Biochemist: Let's begin with the two sequences. The target is the phosphoribosyltransferase domain of a bacterial competence protein F homolog: MTDFHFNNDDTIKKVLRGRAKIEHATALFRFEKKGPVQQLIHGLKYKGYEHIGELLGDWLGGELAELKTYQNIDMVIPVPMHPKKLKKRGYNQVTKFGQQIAEVLNVAYVDDVLIKITNTTSQTTKKRVARWSNSNELFALRNISKIENKHILLVDDIITTGATLEACCLVLNQAKHLKISIATMAIA
The starting design is a 63-residue minibinder: MEELIKEFEEALEEFRKILRGSKDYIAETGISYEDFKELLLRLLVRILRFMDKLEEEIKREKR

Predicted starting complex, target first:
């Protein structure tokens, strides 16, 4: 369990090592091997237990809604799943979590701005790509005008090294005057 | 099957009631925030267990 959003803890910001400008960052749980959090996230990722994501979003969203530091969020944006994984799995494990946080905060859930790209993606999309040196993941922006001058809440399931979130933030920072806060289900 | 679905729905309802009434619940019971979070986590684990049981029952009925 964490209370990072209540005490302005910098743990998650330190994982990103200042490479991305982050306003606020929190996680609902600490991830422990063989713990109940591992079982919940496993069910969500591999068993189609999407209700878990919804309940976690209700939980964290309710806590963030009580905090002035998170009341200036304009929209929720998910870390996108690779299209190949989405086709095989049939759902993005972050969707219900992000949608429920957005509903509780009374803001838009926006999933058409930050996308994950493949080698078959058009050259125009590839020109707006960021690549992180320790990751093969590639991200791009569409509809960049939707997020300029906004404060977004970027959501994901688990933060480990921060490489995925750093790659997302590098791409997102192409938008002018963007503020980014981060919320995840867990930190490993 | 019908009993498992009922138990699952009751666990979901219990979790959401406690979550939505958290301020009143904490104020009335005086439990710590840490104990409140542990309560919610235990309810989530119960919900997970019902999902596992439902998945097993669905497999058995498809035979």
């Amino acid at each position: 369990m964490t209370d990072f959003h209540f005490n302005n803890d910098d743990t998650i910001k330190k994982v990103l090592r200042g490479r991305a400008k982050i306003e606020h960052a929190t996680a609902l749980f600490r991830f422990e091997k063989k713990g109940p959090v591992q079982q919940l996230i496993h069910g969500l990722k591999y068993k189609g237990y999407e209700h878990i994501g919804e309940l976690l979003g209700d939980w964290l969203g309710g806590e963030l809604a009580e905090l002035k530091t998170y009341q200036n969020i304009d929209m929720v944006i998910p870390v996108p799943m690779h299209p190949k994984k989405l086709k095989k799995r049939g759902y993005n494990q972050v969707t219900k979590f992000g949608q429920q946080i957005a509903e509780v905060l009374n803001v838009a859930y926006v999933d058409d701005v930050l996308i994950k790209i493949t080698n078959t993606t058009s050259q125009t999309t590839k020109k707006r790509v960021a690549r992180w040196s320790n990751s093969n993941e590639l991200f791009a922006l569409r509809n960049i005008s939707k997020i300029e001058n906004k404060h977004i809440l970027l959501v994901d399931d688990i933060i480990t090294t921060g490489a995925t979130l750093e790659a997302c933030c590098l791409v997102l920072n192409q938008a002018k005057h963007l503020k980014i806060s981060i919320a995840t289900m867990a930190i490993a | 099957m019908e009993e498992l679905i009922k138990e699952f729905e009751e666990a979901l309802e219990e979790f959401r009631k406690i979550l939505r009434g958290s301020k009143d619940y904490i104020a009335e019971t005086g439990i710590s925030y840490e104990d409140f979070k542990e309560l919610l986590l235990r309810l989530l684990v119960r919900i997970l267990r019902f999902m596992d049981k439902l998945e097993e029952e669905i497999k058995r009925e498809k035979r």
How does the binder sit on the target?

Structural biologist: It lays two helices on it. On helix 1, Phe8, Leu12, Phe15 and Leu19 run along the target's His51, Leu55, Asp58 and Trp59, while Arg16 and Lys23 form salt bridges with the target's Glu54 and Glu66. On helix 2, Leu40, Leu41, Leu44, Val45, Ile47, Leu48 and Met51 cover a greasy surface that includes the target's Phe29, Pro36, Leu40, Leu55 and Trp59. Tyr33 and Lys37 reach the target's Phe6, Glu63, Met1 and Thr2 at one end, and Asp52 pairs with its Lys47 at the other. All of this, structures and outcomes alike, is computed by a prediction model rather than measured, and real binding may differ.

Biochemist: Start in the middle of helix 2. Should I expect L41H+I47Y+L48A to leave binding to the target intact, or change it?

Structural biologist: Change it, for the worse, and by a large predicted margin. In the parent sequence, Leu41 touches the target's Phe29 and Pro36, Ile47 touches its Leu55, and Leu48 covers its Gln39, Leu40 and Tyr49. The variant has no reliably predicted placement, so its new contacts can't be read. Putting a polar histidine and a small alanine in greasy positions probably hurts, but the three edits can't be separated. The parent sequence stays as it was.

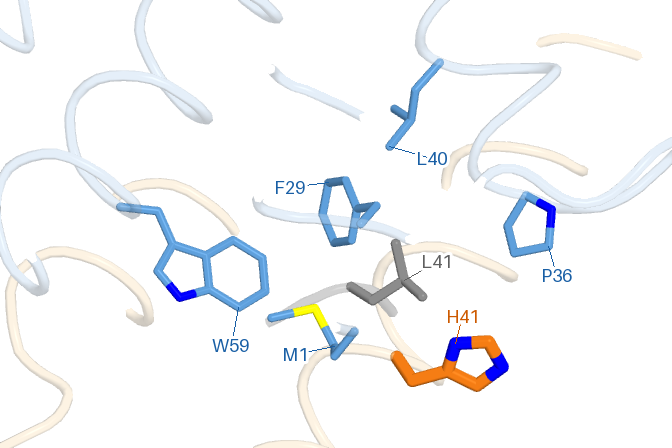
Close-up of L41H, with the old side chain in gray, the new one in orange, and the target's Met1, Phe29, Pro36, Leu40 and Trp59 in blue. The close-ups each come from a single predicted structure, whose polar contacts are dashed; a bond that most other predictions lack is treated as absent in the text.

Biochemist: Now helix 1, with a single edit. Is the L19Q variant a stronger binder?

Structural biologist: No, it's predicted to be a weaker binder. Leu19 rests on the target's Asp58 and Trp59. Gln19 still touches Trp59 and hydrogen-bonds to the backbone of Asp58, and the binder's Arg20 gains a salt bridge with Asp58. Those polar gains don't rescue the variant, perhaps because a polar side chain is a poorer partner for Trp59 than a greasy one. Leu19 is retained.

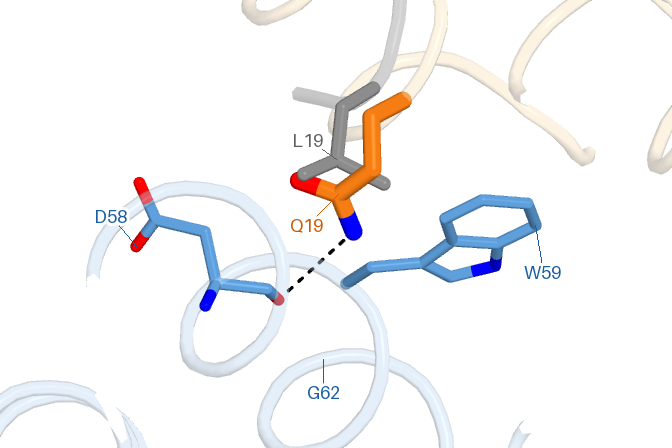
Close-up of L19Q, with the target's Asp58, Trp59 and Gly62.

Biochemist: I wonder if you could help me understand the effect of L12I+F15L+Y33W on how well the binder recognises the target.

Structural biologist: Recognition suffers badly in the prediction. Before the edits, Leu12 contacts the target's Leu55, Phe15 contacts Leu55 and Trp59, and Tyr33 touches Phe6 and hydrogen-bonds to Glu63. Afterwards the model can't place the binder with confidence. Leucine lacks the aromatic ring of Phe15, and tryptophan is bulkier than Tyr33; either could contribute, but the combination doesn't say which matters. None of the three is carried forward.

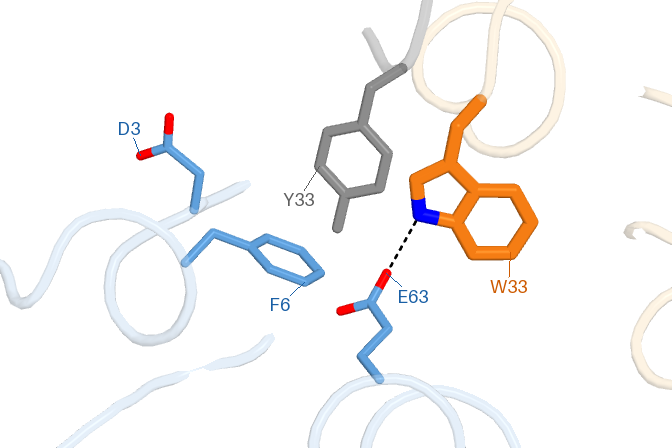
Close-up of Y33W, with the target's Asp3, Phe6 and Glu63.

Biochemist: What is the expected affinity change for the L12M+L44M+I47A variant?

Structural biologist: A decrease, and a large one. Leu12 and Ile47 both sit against the target's Leu55, and Leu44 touches its Leu40, Leu55 and Trp59. Once again no dependable arrangement is predicted for the variant. Alanine at 47 removes greasy bulk, a plausible part of the loss, though the two methionines may share the blame. The parent sequence is still the starting design.

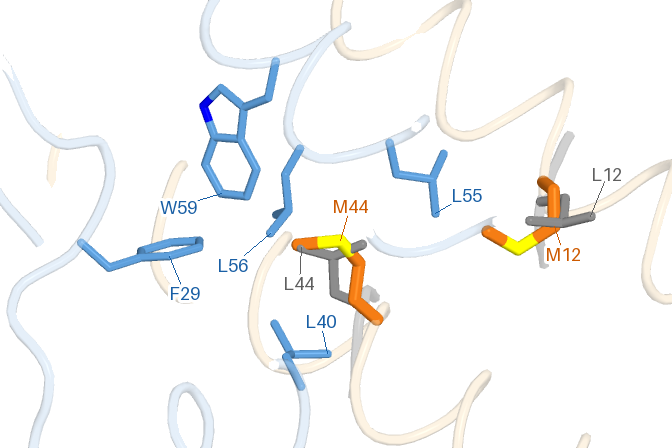
Close-up of L44M and L12M, with the target's Phe29, Leu40, Leu55, Leu56 and Trp59.

Biochemist: Assess whether the F15T variant is likely to gain or lose affinity for the target.

Structural biologist: Likely to lose affinity, according to the model. Phe15 spans the target's Leu55 and Trp59, whereas Thr15 reaches only Leu55. Nearby, Leu12, Leu19 and Arg20 pick up contacts, but Lys23 loses its salt bridge with Glu66 and Lys37 its hydrogen bond to the backbone of Thr2. The likeliest reason is that threonine is too small and has no ring to offer Trp59. Phe15 stays.

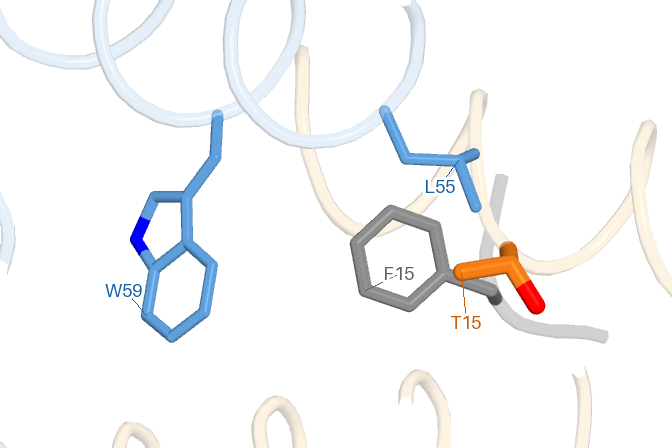
Close-up of F15T, with the target's Leu55 and Trp59.

Biochemist: I'm tempted to drop L41W+L44F+D52L from the panel. Would that mean missing a better binder?

Structural biologist: No, drop it; predicted binding declines steeply. Leu41 and Leu44 lie over the target's Phe29, Pro36, Leu40, Leu55 and Trp59, while Asp52 forms a salt bridge with Lys47 and hydrogen-bonds to Tyr49. The variant's pose is too uncertain to show what replaces them. Leucine at 52 does remove the negative charge that paired with Lys47, but the larger rings at 41 and 44 could matter just as much. The parent sequence is unchanged.

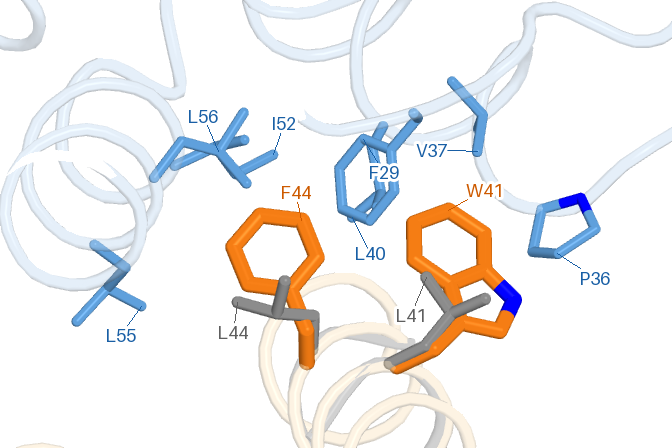
Close-up of L44F and L41W, with the variant laid onto the earlier design's pose and the target's Phe29, Pro36, Val37, Leu40, Ile52, Leu55 and Leu56.

Biochemist: Here is a subtler one, a greasy residue for a greasy residue. Should I expect I47L to leave binding to the target intact, or change it?

Structural biologist: Change it, for the worse, by the model's estimate. Ile47 sits firmly on the target's Leu55; Leu47 makes only marginal contact with it. Phe15 also loses Trp59, and Met51 loses His51. The two side chains are equally greasy and equal in size, so the difference in branching is my best guess at the cause. Ile47 remains.

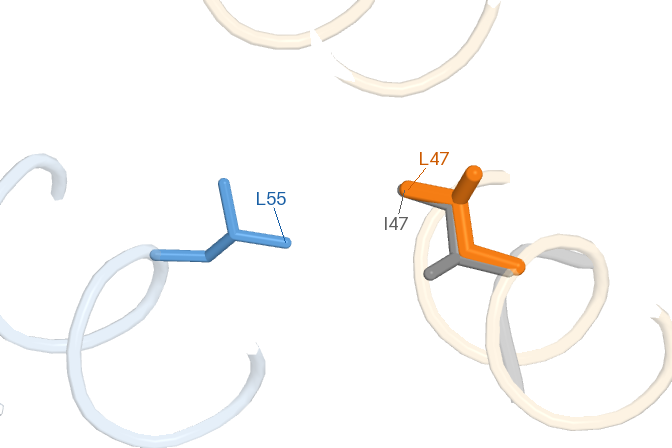
Close-up of I47L, with the target's Leu55.

Biochemist: Is the F15Y+Y33R+K37R variant a stronger binder?

Structural biologist: Yes, it's predicted to be stronger. Tyr15 keeps Leu55 and hydrogen-bonds to its backbone, though the contact with Trp59 goes. Arg33 keeps Phe6 but gives up the hydrogen bond to Glu63. Arg37 keeps Met1, Trp59 and the backbone of Thr2, and adds salt bridges with the target's Asp3 and Glu63. More positive charge beside those acids probably helps, though the gain belongs to the trio as tested. All three edits enter the parent sequence.

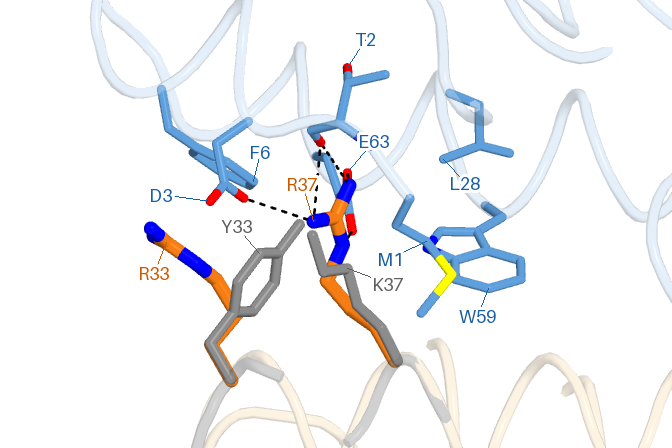
Close-up of K37R and Y33R, with the target's Met1, Thr2, Asp3, Phe6, Leu28, Trp59 and Glu63.

Biochemist: With Tyr15, Arg33 and Arg37 now in place, I wonder if you could help me understand the effect of L40V on how well the binder recognises the target.

Structural biologist: Recognition suffers in the prediction. Both Leu40 and Val40 touch the target's Trp59, so the direct contact survives. Around it, though, Tyr15 loses its contact and hydrogen bond at Leu55, and Lys23 loses Glu66, despite new contacts from Leu12, Arg16 and Leu19. Valine's smaller side chain may fill the space over Trp59 less well. Leu40 is kept.

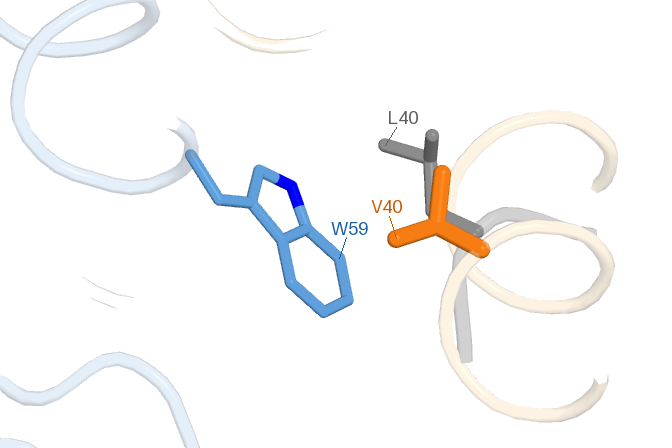
Close-up of L40V, with the target's Trp59.

Biochemist: What is the expected affinity change for the Y15W+M51Q+D52W variant?

Structural biologist: A decrease. Trp15 touches Leu55 and Trp59 but loses Tyr15's hydrogen bond. Gln51 only grazes Tyr49 and His51, where Met51 also covered Ile52. Trp52 lies on His42 and Lys47 in place of Asp52's salt bridge with Lys47 and hydrogen bond to Tyr49. Losing that charge pairing is a likely cost, but the edits come as a set. The parent sequence stands.

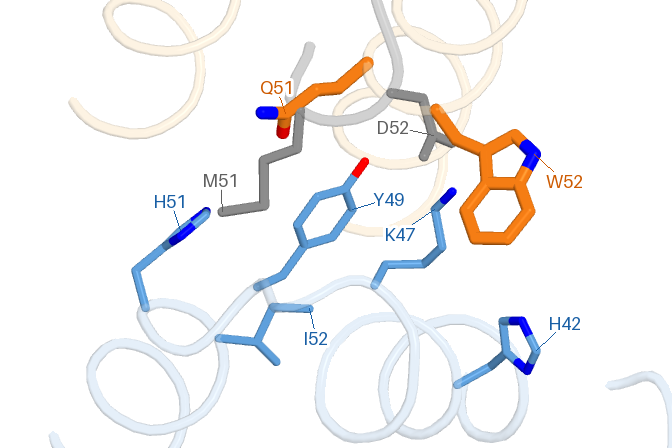
Close-up of D52W and M51Q, with the target's His42, Lys47, Tyr49, His51 and Ile52.

Biochemist: Assess whether the L19V+E38Y+M51V variant is likely to gain or lose affinity for the target.

Structural biologist: Likely to lose affinity, with a large predicted drop. Val19 keeps Asp58 but not Trp59. Residue 38 makes only slight contact with the target's Met1, as glutamate or as tyrosine. Val51 holds Tyr49 but gives up His51 and Ile52, and Lys23 loses its salt bridge with Glu66. Shrinking Met51 could account for some of this, but the set doesn't show how much each edit costs. Nothing is carried forward.

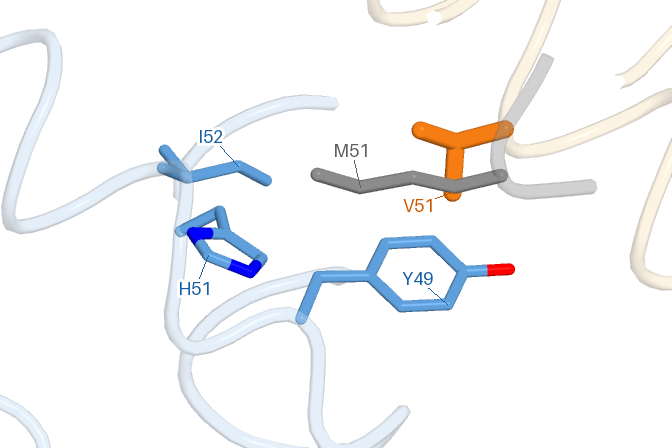
Close-up of M51V, with the target's Tyr49, His51 and Ile52.

Biochemist: I'm tempted to drop R16S+R33Q+L48Q from the panel. Would that mean missing a better binder?

Structural biologist: No, drop it; predicted binding declines. Ser16 has no lasting contact with the target, so Arg16's salt bridge with Glu54 is gone. Gln33 still touches Phe6, but Arg37 loses its salt bridge with Asp3. Gln48 keeps Leu40 and Tyr49 and hydrogen-bonds to the backbone of Gln39 and Leu40. Two positive charges have been removed near an acidic stretch of the target, a plausible reason, though no single edit is isolated. The parent sequence is unchanged.

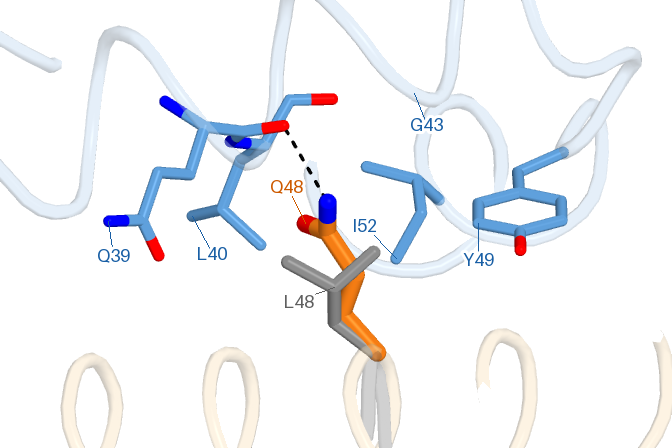
Close-up of L48Q, with the target's Gln39, Leu40, Gly43, Tyr49 and Ile52.

Biochemist: Should I expect F50L to leave binding to the target intact, or change it?

Structural biologist: Change it, for the better, according to the prediction. Yet neither Phe50 nor Leu50 has a steady contact with the target, and no other contact is seen to change. The contacts therefore don't explain the improvement. Leu50 joins the parent sequence.

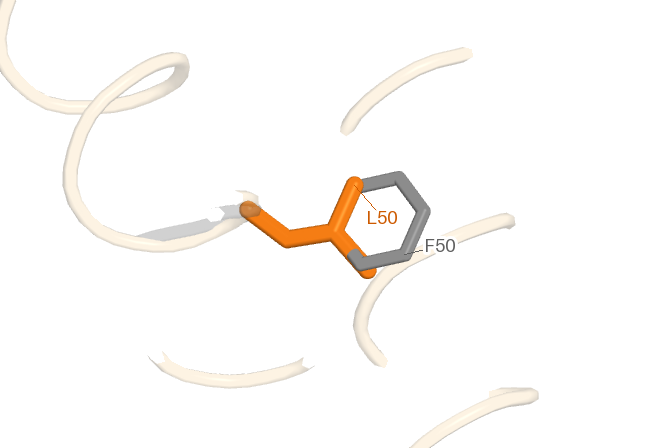
Close-up of F50L, where no target residue is close enough to be drawn.

Biochemist: Working from the parent with Leu50, is the R37Y+L41D+M51E variant a stronger binder?

Structural biologist: No, it's predicted to be a much weaker binder. Arg37 bridges to Asp3 and Glu63, Leu41 touches Phe29, Pro36 and Trp59, and Met51 covers Tyr49, His51 and Ile52. With the edits, no trustworthy pose emerges. Asp41 would place a negative charge against a greasy patch, a probable source of trouble, but the other two edits may contribute. All three parent residues stay.

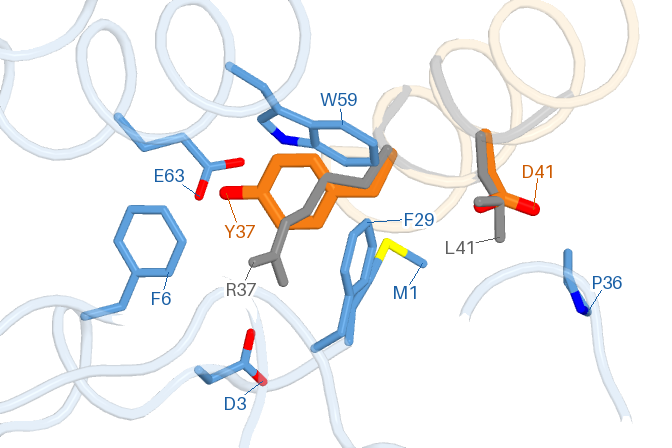
Close-up of R37Y and L41D, with the variant laid onto the earlier design's pose and the target's Met1, Asp3, Phe6, Phe29, Pro36, Trp59 and Glu63.

Biochemist: I wonder if you could help me understand the effect of M51V, by itself, on how well the binder recognises the target.

Structural biologist: Recognition suffers in the model. Met51 touches Tyr49, His51 and Ile52, and its own backbone hydrogen-bonds to Tyr49. Val51 keeps only the contact with Tyr49. Valine is shorter, which probably explains the lost reach. Met51 stays in the parent sequence.

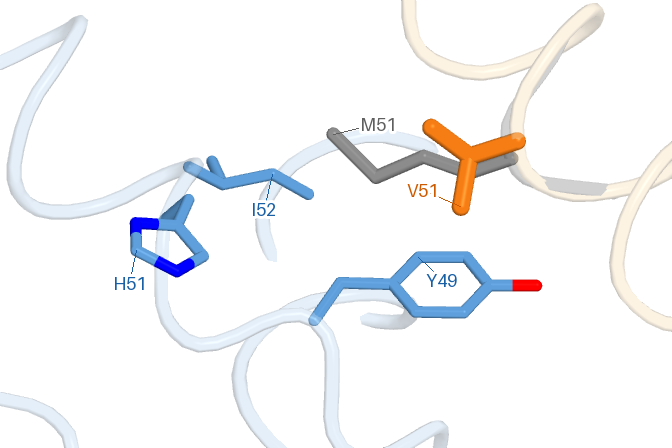
Close-up of M51V, with the target's Tyr49, His51 and Ile52.

Biochemist: And L19V by itself: what is the expected affinity change for that variant?

Structural biologist: An increase. Val19 keeps both Asp58 and Trp59, and the neighbouring Arg20 gains a salt bridge with the target's Glu54. That added charge pairing may be what helps, since the contacts of residue 19 itself look the same. Val19 goes into the parent sequence.

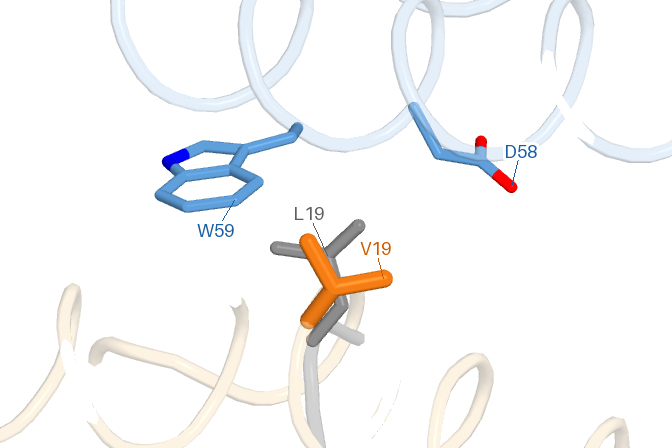
Close-up of L19V, with the target's Asp58 and Trp59.

Biochemist: So which design is best overall, and how does it differ from the start?

Structural biologist: The L19V variant is the overall best, and it is predicted to be far better than the starting design. It carries F15Y, L19V, Y33R, K37R and F50L: MEELIKEFEEALEEYRKIVRGSKDYIAETGISREDFRELLLRLLVRILRLMDKLEEEIKREKR

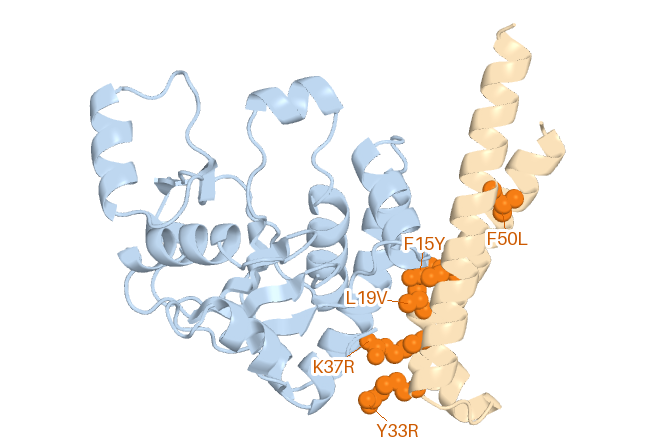
The whole final complex, with the target in pale blue, the binder in pale orange, and the side chains that differ from the start shown as orange spheres.

Biochemist: What does this target want from a binder, then?

Structural biologist: The predictions favor a greasy core with charges around it. In helix 2, keep Leu40 over the target's Trp59, Ile47 on its Leu55 and Met51 across Tyr49, His51 and Ile52; even conservative single swaps there are predicted to cost affinity. Leu41, Leu44 and Leu48 look similarly important, but they were changed only in combinations. In helix 1, position 19 favors a compact greasy side chain, valine over leucine, and glutamine does worse. Position 15 favors an aromatic ring over threonine, with tyrosine part of a successful trio.

Around that core, the target's acids suit positive charge: Arg37 near Asp3 and Glu63, Arg16 and Arg20 near Glu54. Asp52 suits the target's Lys47. The evidence for Arg16, Arg37 and Asp52 comes from combined edits, so it is less certain. The things to avoid are polar or acidic residues facing the greasy patch, and shortened side chains at 40 and 51. Leu50 is favored too, for reasons the contacts don't reveal.